User: The target is a BrnT family toxin from Alphaproteobacteria: MAIVFDPEKNAHNIATRGISFEEAAAFDWSASSIGRDLRRDYGEDRYIAVGPIRDRLHVLVFTIRGADIRVISLRRANDREQAAHAEKARPLSDR

The starting antibody Fv has heavy (HC) and light (LC) chains, each numbered sequentially: VH: QVQLVQSGAEVKKPGSSVKVSCKASGYTSNRYLNSWVRQAPGQGLEYLGYIMPIFDYINYNDKFKGRVTITADKSTSTAYMELSSLRSEDTAVYYCARHPLFTADTGLPVWGQGTMVTVSS VL: DVVMTQSPLSLPVTLGQPASISCRSSQSLLNSNGDNKLYWFQQRPGQSPRRLIYKASNRASGVPDRFSGSGSGTDFTLKISRVEAEDVGVYYCMQSIEAPFTFGQGTKLEIK

Advisor: All structures and effects here are computed from models of the interface, not measured.

User: How does HC M52I + HC F55T + LC N31H stack up against the starting parent?

Advisor: Behind it on predicted binding. In the parent, HC Met52 and Phe55 share target Met1 and Ile64, Phe55 also reaches target Trp29, Ile34 and Phe62, and LC Asn31 hydrogen-bonds to target Asp68. A small, polar threonine probably covers that hydrophobic patch poorly, but this design has no reliable pose and no edit is isolated.

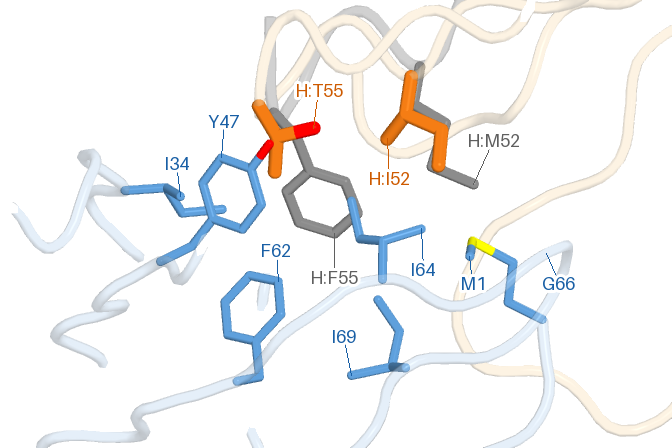
HC F55T + HC M52I near target Met1, Ile34, Phe62 and Ile64, with old side chains gray, new ones orange and target residues blue. The close-ups each come from a single predicted structure, whose polar contacts are dashed; the description keeps to bonds found in a majority of the models.

User: Characterise the effect of HC M52K + HC F102W + HC T103V.

Advisor: Strongly unfavourable: predicted binding suffers badly. Lysine brings charge to a hydrophobic contact, and tryptophan adds bulk where HC Phe102 meets target Met1, Trp29 and Ile69. HC Thr103 bonds to target Met1 backbone to backbone, which valine could in principle preserve. Without a dependable pose, the first two edits are only suspects.

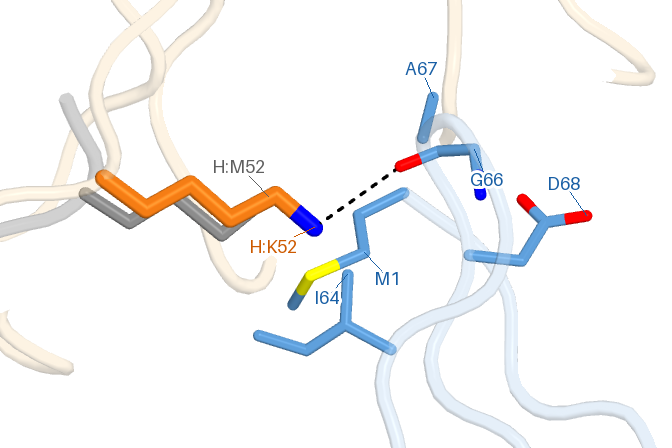
HC M52K near target Met1, Ile64 and Ala67.

User: Does HC L33I strengthen binding?

Advisor: No, predicted binding stays about the same, so the parent stays. Either isomer rests against target Ala67 from CDR-H1, suggesting that this contact tolerates different branching.

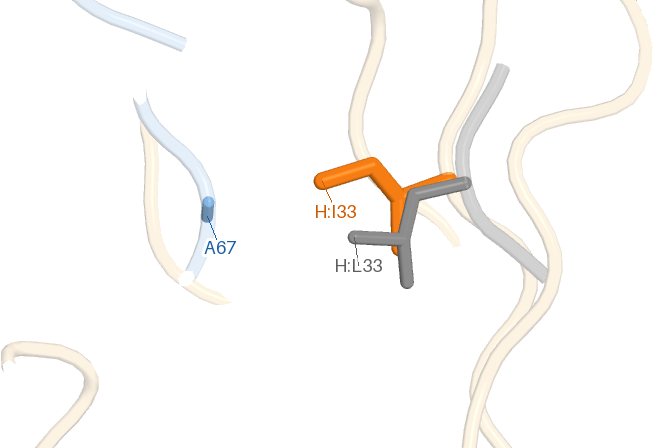
HC L33I beside target Ala67.

User: How does LC N31E + LC K37Y + LC A99G compare with the parent?

Advisor: Roughly level in the predictions, and it is not kept. LC Glu31 touches target Val4 and forms a salt bridge with target Arg70, but lies near the like-charged Asp68. LC Tyr37 replaces lysine's salt bridge to that aspartate with a hydrogen bond and packing. LC position 99 still grazes target Gly66. Gains and losses may cancel.

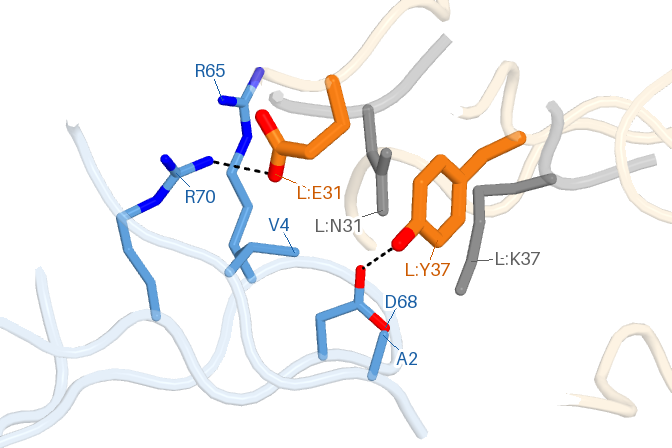
LC N31E + LC K37Y near target Val4, Asp68 and Arg70.

User: What is the effect of LC S96H?

Advisor: Neutral: predicted binding is essentially unaltered, and serine stays. This CDR-L3 serine skims target Gly66 and Ala67, while histidine skims only Ala67, so the larger side chain appears to add nothing useful.

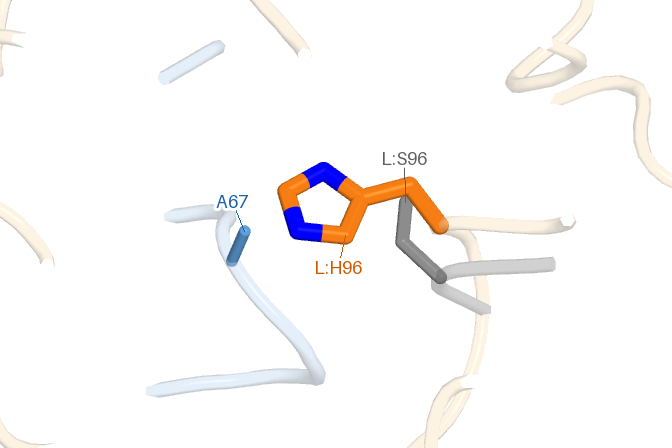
LC S96H beside target Ala67.

User: Does HC Y57F make binding stronger?

Advisor: No, modelled binding is about the same, and the parent stands. Both rings lie against target Tyr47 and Ile64, so the hydroxyl seems dispensable. Neighbouring HC Asp56 gains a backbone hydrogen bond to target Arg36, without evident benefit.

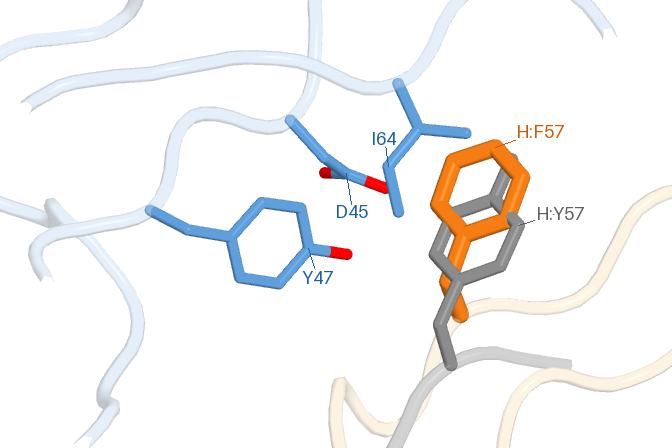
HC Y57F near target Asp45, Tyr47 and Ile64.

User: How does HC I54L stack up?

Advisor: Ahead on predicted binding, making it the new parent. Isoleucine at this CDR-H2 position contacts target Ile34, whereas leucine also reaches target Trp29. Branching farther from the backbone probably lets it cover more of the hydrophobic patch.

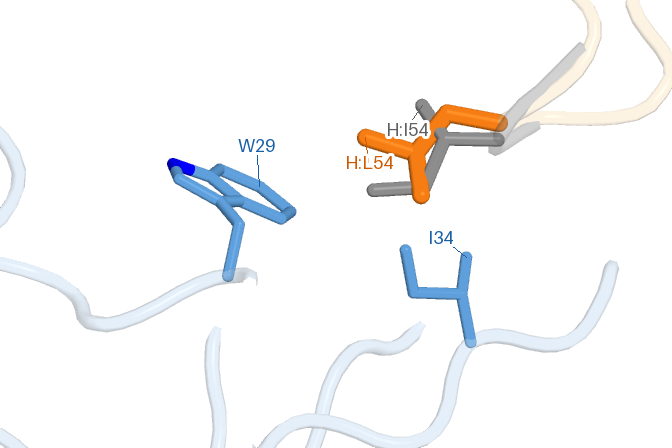
HC I54L beside target Trp29 and Ile34.

User: Characterise HC F102V + LC N31Y + LC A99S.

Advisor: Unfavourable: predicted binding suffers. HC Val102 loses phenylalanine's hold on target Met1, Trp29 and Ile69, and LC Ser99 makes no lasting contact. LC Tyr31 still bonds to target Asp68 and packs against it and Val4. Elsewhere, HC Ala104 gains a backbone bond to target Met1, but HC Met52 leaves that methionine, LC Asn33 leaves target Ile3, and LC Phe101 leaves target Ala67. The missing CDR-H3 ring is a plausible cause, though not isolated.

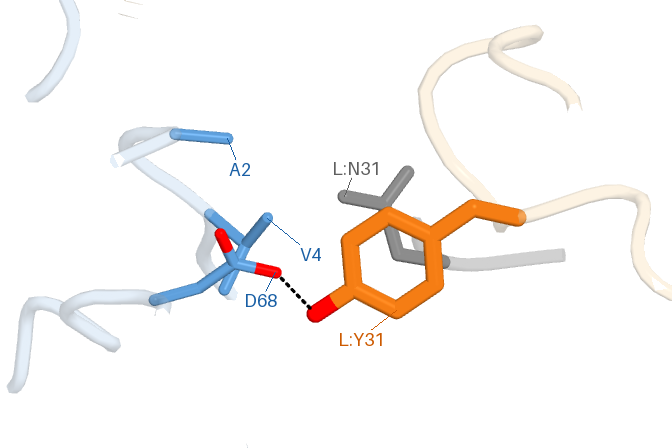
LC N31Y near target Ala2, Val4 and Asp68.

User: Does HC L101V + LC S32R + LC N33D strengthen binding?

Advisor: No, predicted binding gets much weaker. In the parent, HC Leu101 rests on target Met1, LC Ser32 brushes target Val4 and Phe5, and LC Asn33 hydrogen-bonds to the backbone of target Ile3. Shortening the leucine and adding charges may disturb this grip on the target's N-terminus, but no trustworthy pose shows how.

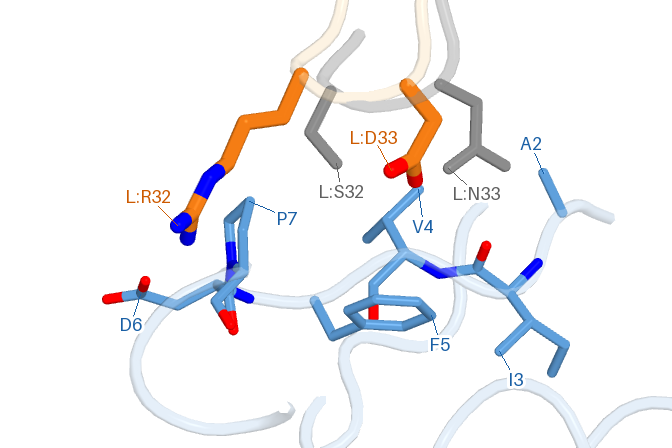
LC N33D + LC S32R, overlaid on the parent's pose, near target Ile3, Val4 and Phe5.

User: Where does HC L54M + HC Y57N + LC S32G stand against the parent?

Advisor: Roughly level on computed binding, so it is not adopted. HC Met54 keeps leucine's contacts, HC Asn57 hydrogen-bonds to target Tyr47 while touching Ile64, and LC Gly32 remains peripheral. HC Phe55 gains packing and a backbone hydrogen bond with target Tyr47. Perhaps offsetting this, HC Tyr50 and Thr103 lose their bonds to target Gly66 and Met1, and LC Phe101 slips off target Ala67.

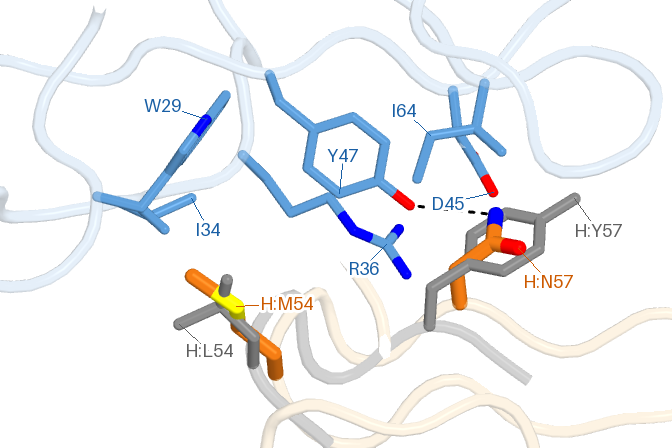
HC Y57N + HC L54M near target Trp29, Ile34, Tyr47 and Ile64.

User: What effect does HC Y50H + HC Y57F + LC A99T have?

Advisor: An unfavourable one: predicted binding drops. HC Tyr50 hydrogen-bonds to the backbone of target Gly66, which the shorter histidine hardly reaches. HC Phe57 keeps target Ile64 but loses Tyr47, and LC Thr99 only grazes target Gly66. LC Ser32 gains a bond to the backbone of target Phe5, while LC Phe101 loses target Ala67. Since HC Y57F alone is neutral in the starting design, suspicion falls on the other edits.

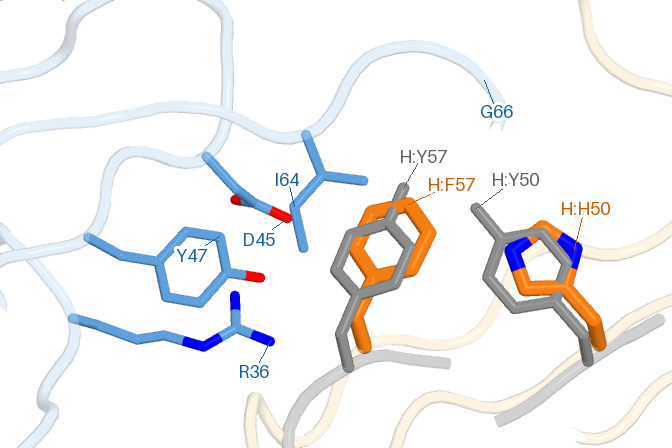
HC Y57F + HC Y50H near target Tyr47, Ile64 and Gly66.

User: Does HC R31Y + HC F55T + HC F102Y tighten binding?

Advisor: No, it is predicted to be far weaker. The parent's HC Arg31 lies against target Trp29 and Ser30, and both phenylalanines contact target Met1 and Trp29. Shrinking one and making the other more polar may undermine the hydrophobic centre, although the design cannot be placed reliably enough to tell.

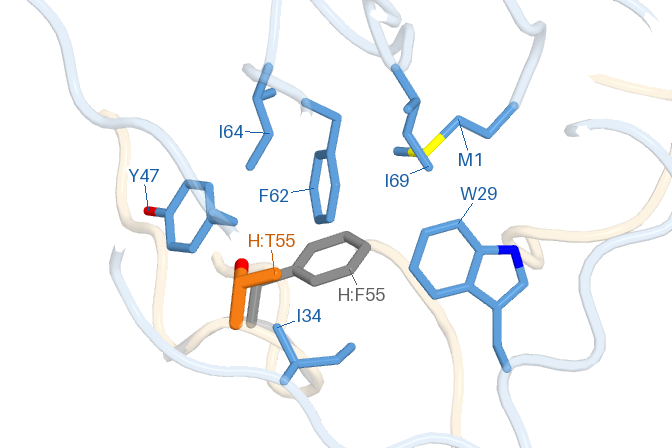
HC F55T near target Met1, Trp29, Ile34, Phe62 and Ile64.

User: How does HC Y57F + LC S96D + LC A99G measure up?

Advisor: Ahead in the predictions, and it becomes the parent. LC Asp96 packs against target Ala67 and bonds to it backbone to backbone, where serine only skimmed it. HC Phe57 and LC Gly99 keep their predecessors' contacts. Glycine's flexibility might help CDR-L3 settle closer, but the gain belongs to the combination.

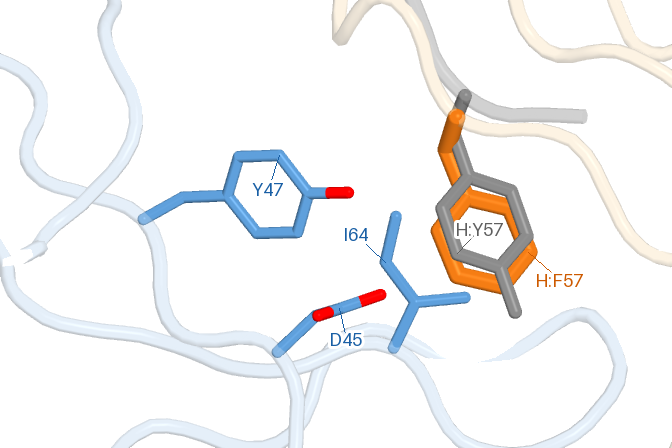
HC Y57F beside target Asp45, Tyr47 and Ile64.

User: Characterise the effect of HC R31E + HC F57H + HC A104P.

Advisor: Favourable: predicted binding improves, and all three edits carry forward. HC His57 keeps ring packing against target Tyr47 and Ile64 and adds a hydrogen bond to that tyrosine. HC Glu31 largely withdraws from target Trp29 and Ser30. HC Pro104, like alanine, has no stable contact, but may stiffen CDR-H3, where HC Leu101 gains a backbone bond to target Met1. Their contributions cannot be separated.

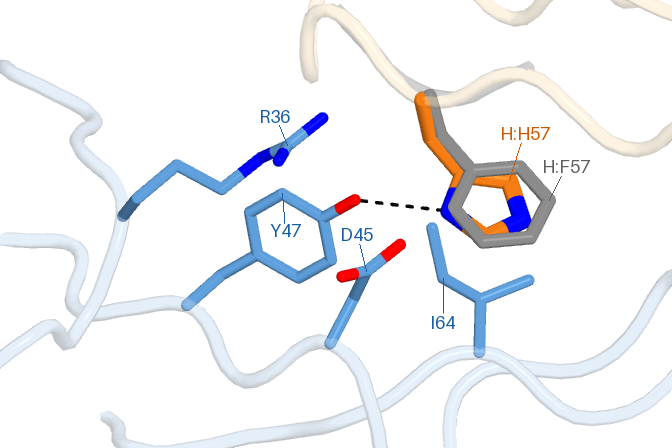
HC F57H near target Arg36, Asp45, Tyr47 and Ile64.

User: Does HC F102Y + LC K37R + LC I97D strengthen binding?

Advisor: No, predicted binding gets weaker. HC Tyr102 still meets target Trp29, and LC Arg37 preserves the salt bridge to target Asp68. However, LC Asp97 replaces a barely engaged isoleucine with negative charge near that aspartate, so repulsion may contribute. LC Asn31 also loses its bond to target Asp68, and HC Met52 its contact with target Met1.

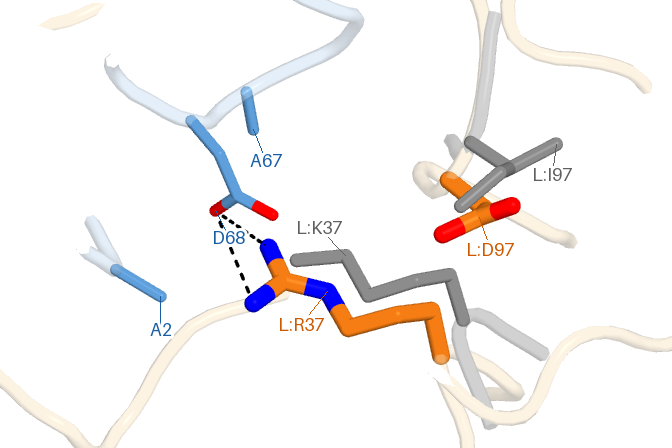
LC K37R + LC I97D near target Ala2, Ala67 and Asp68.

User: Which design is best overall?

Advisor: The one carrying HC R31E + HC I54L + HC Y57H + HC A104P + LC S96D + LC A99G. It is predicted to bind far better than the start, with a confidently modelled interface.

Its sequence is: VH: QVQLVQSGAEVKKPGSSVKVSCKASGYTSNEYLNSWVRQAPGQGLEYLGYIMPLFDHINYNDKFKGRVTITADKSTSTAYMELSSLRSEDTAVYYCARHPLFTPDTGLPVWGQGTMVTVSS VL: DVVMTQSPLSLPVTLGQPASISCRSSQSLLNSNGDNKLYWFQQRPGQSPRRLIYKASNRASGVPDRFSGSGSGTDFTLKISRVEAEDVGVYYCMQDIEGPFTFGQGTKLEIK

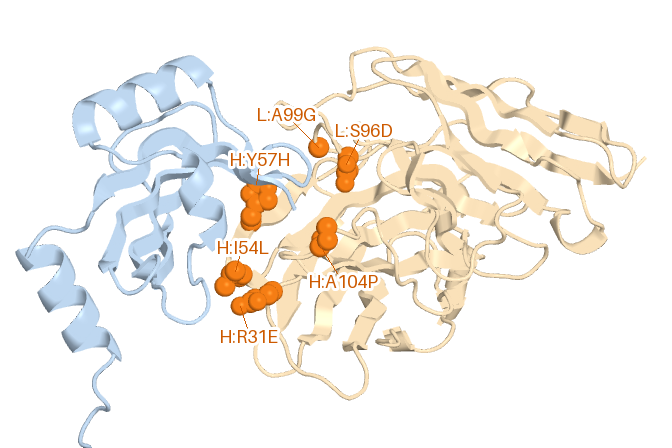
The whole final complex, with the target pale blue, the binder pale orange and side chains that differ from the start as orange spheres.

User: What does this target want from a binder?

Advisor: The predictions favour hydrophobic cover over target Met1, Trp29, Ile34, Phe62 and Ile64, supplied by HC Met52, Leu54, Phe55, Leu101 and Phe102. Leucine at HC 54 is the only gain isolated to one edit. HC 57 accepts several side chains, with histidine offering both packing and a hydrogen bond.

Around that patch, they favour bonds to the target's backbone: HC Tyr50 to Gly66, HC Leu101 and Thr103 to Met1, LC Asn33 to Ile3, and LC Asp96 to Ala67. Nonpolar HC Leu33 and LC Phe101 also cover target Ala67, while target Asp68 suits a polar donor at LC 31 and a positive charge or donor at LC 37.

They disfavour designs that shrink the HC phenylalanines or make them polar, shorten HC Tyr50, add charge at HC 52 or LC 32 and 33, or put an acid at LC 97. Each of these cautions is inferred from edits made in combination.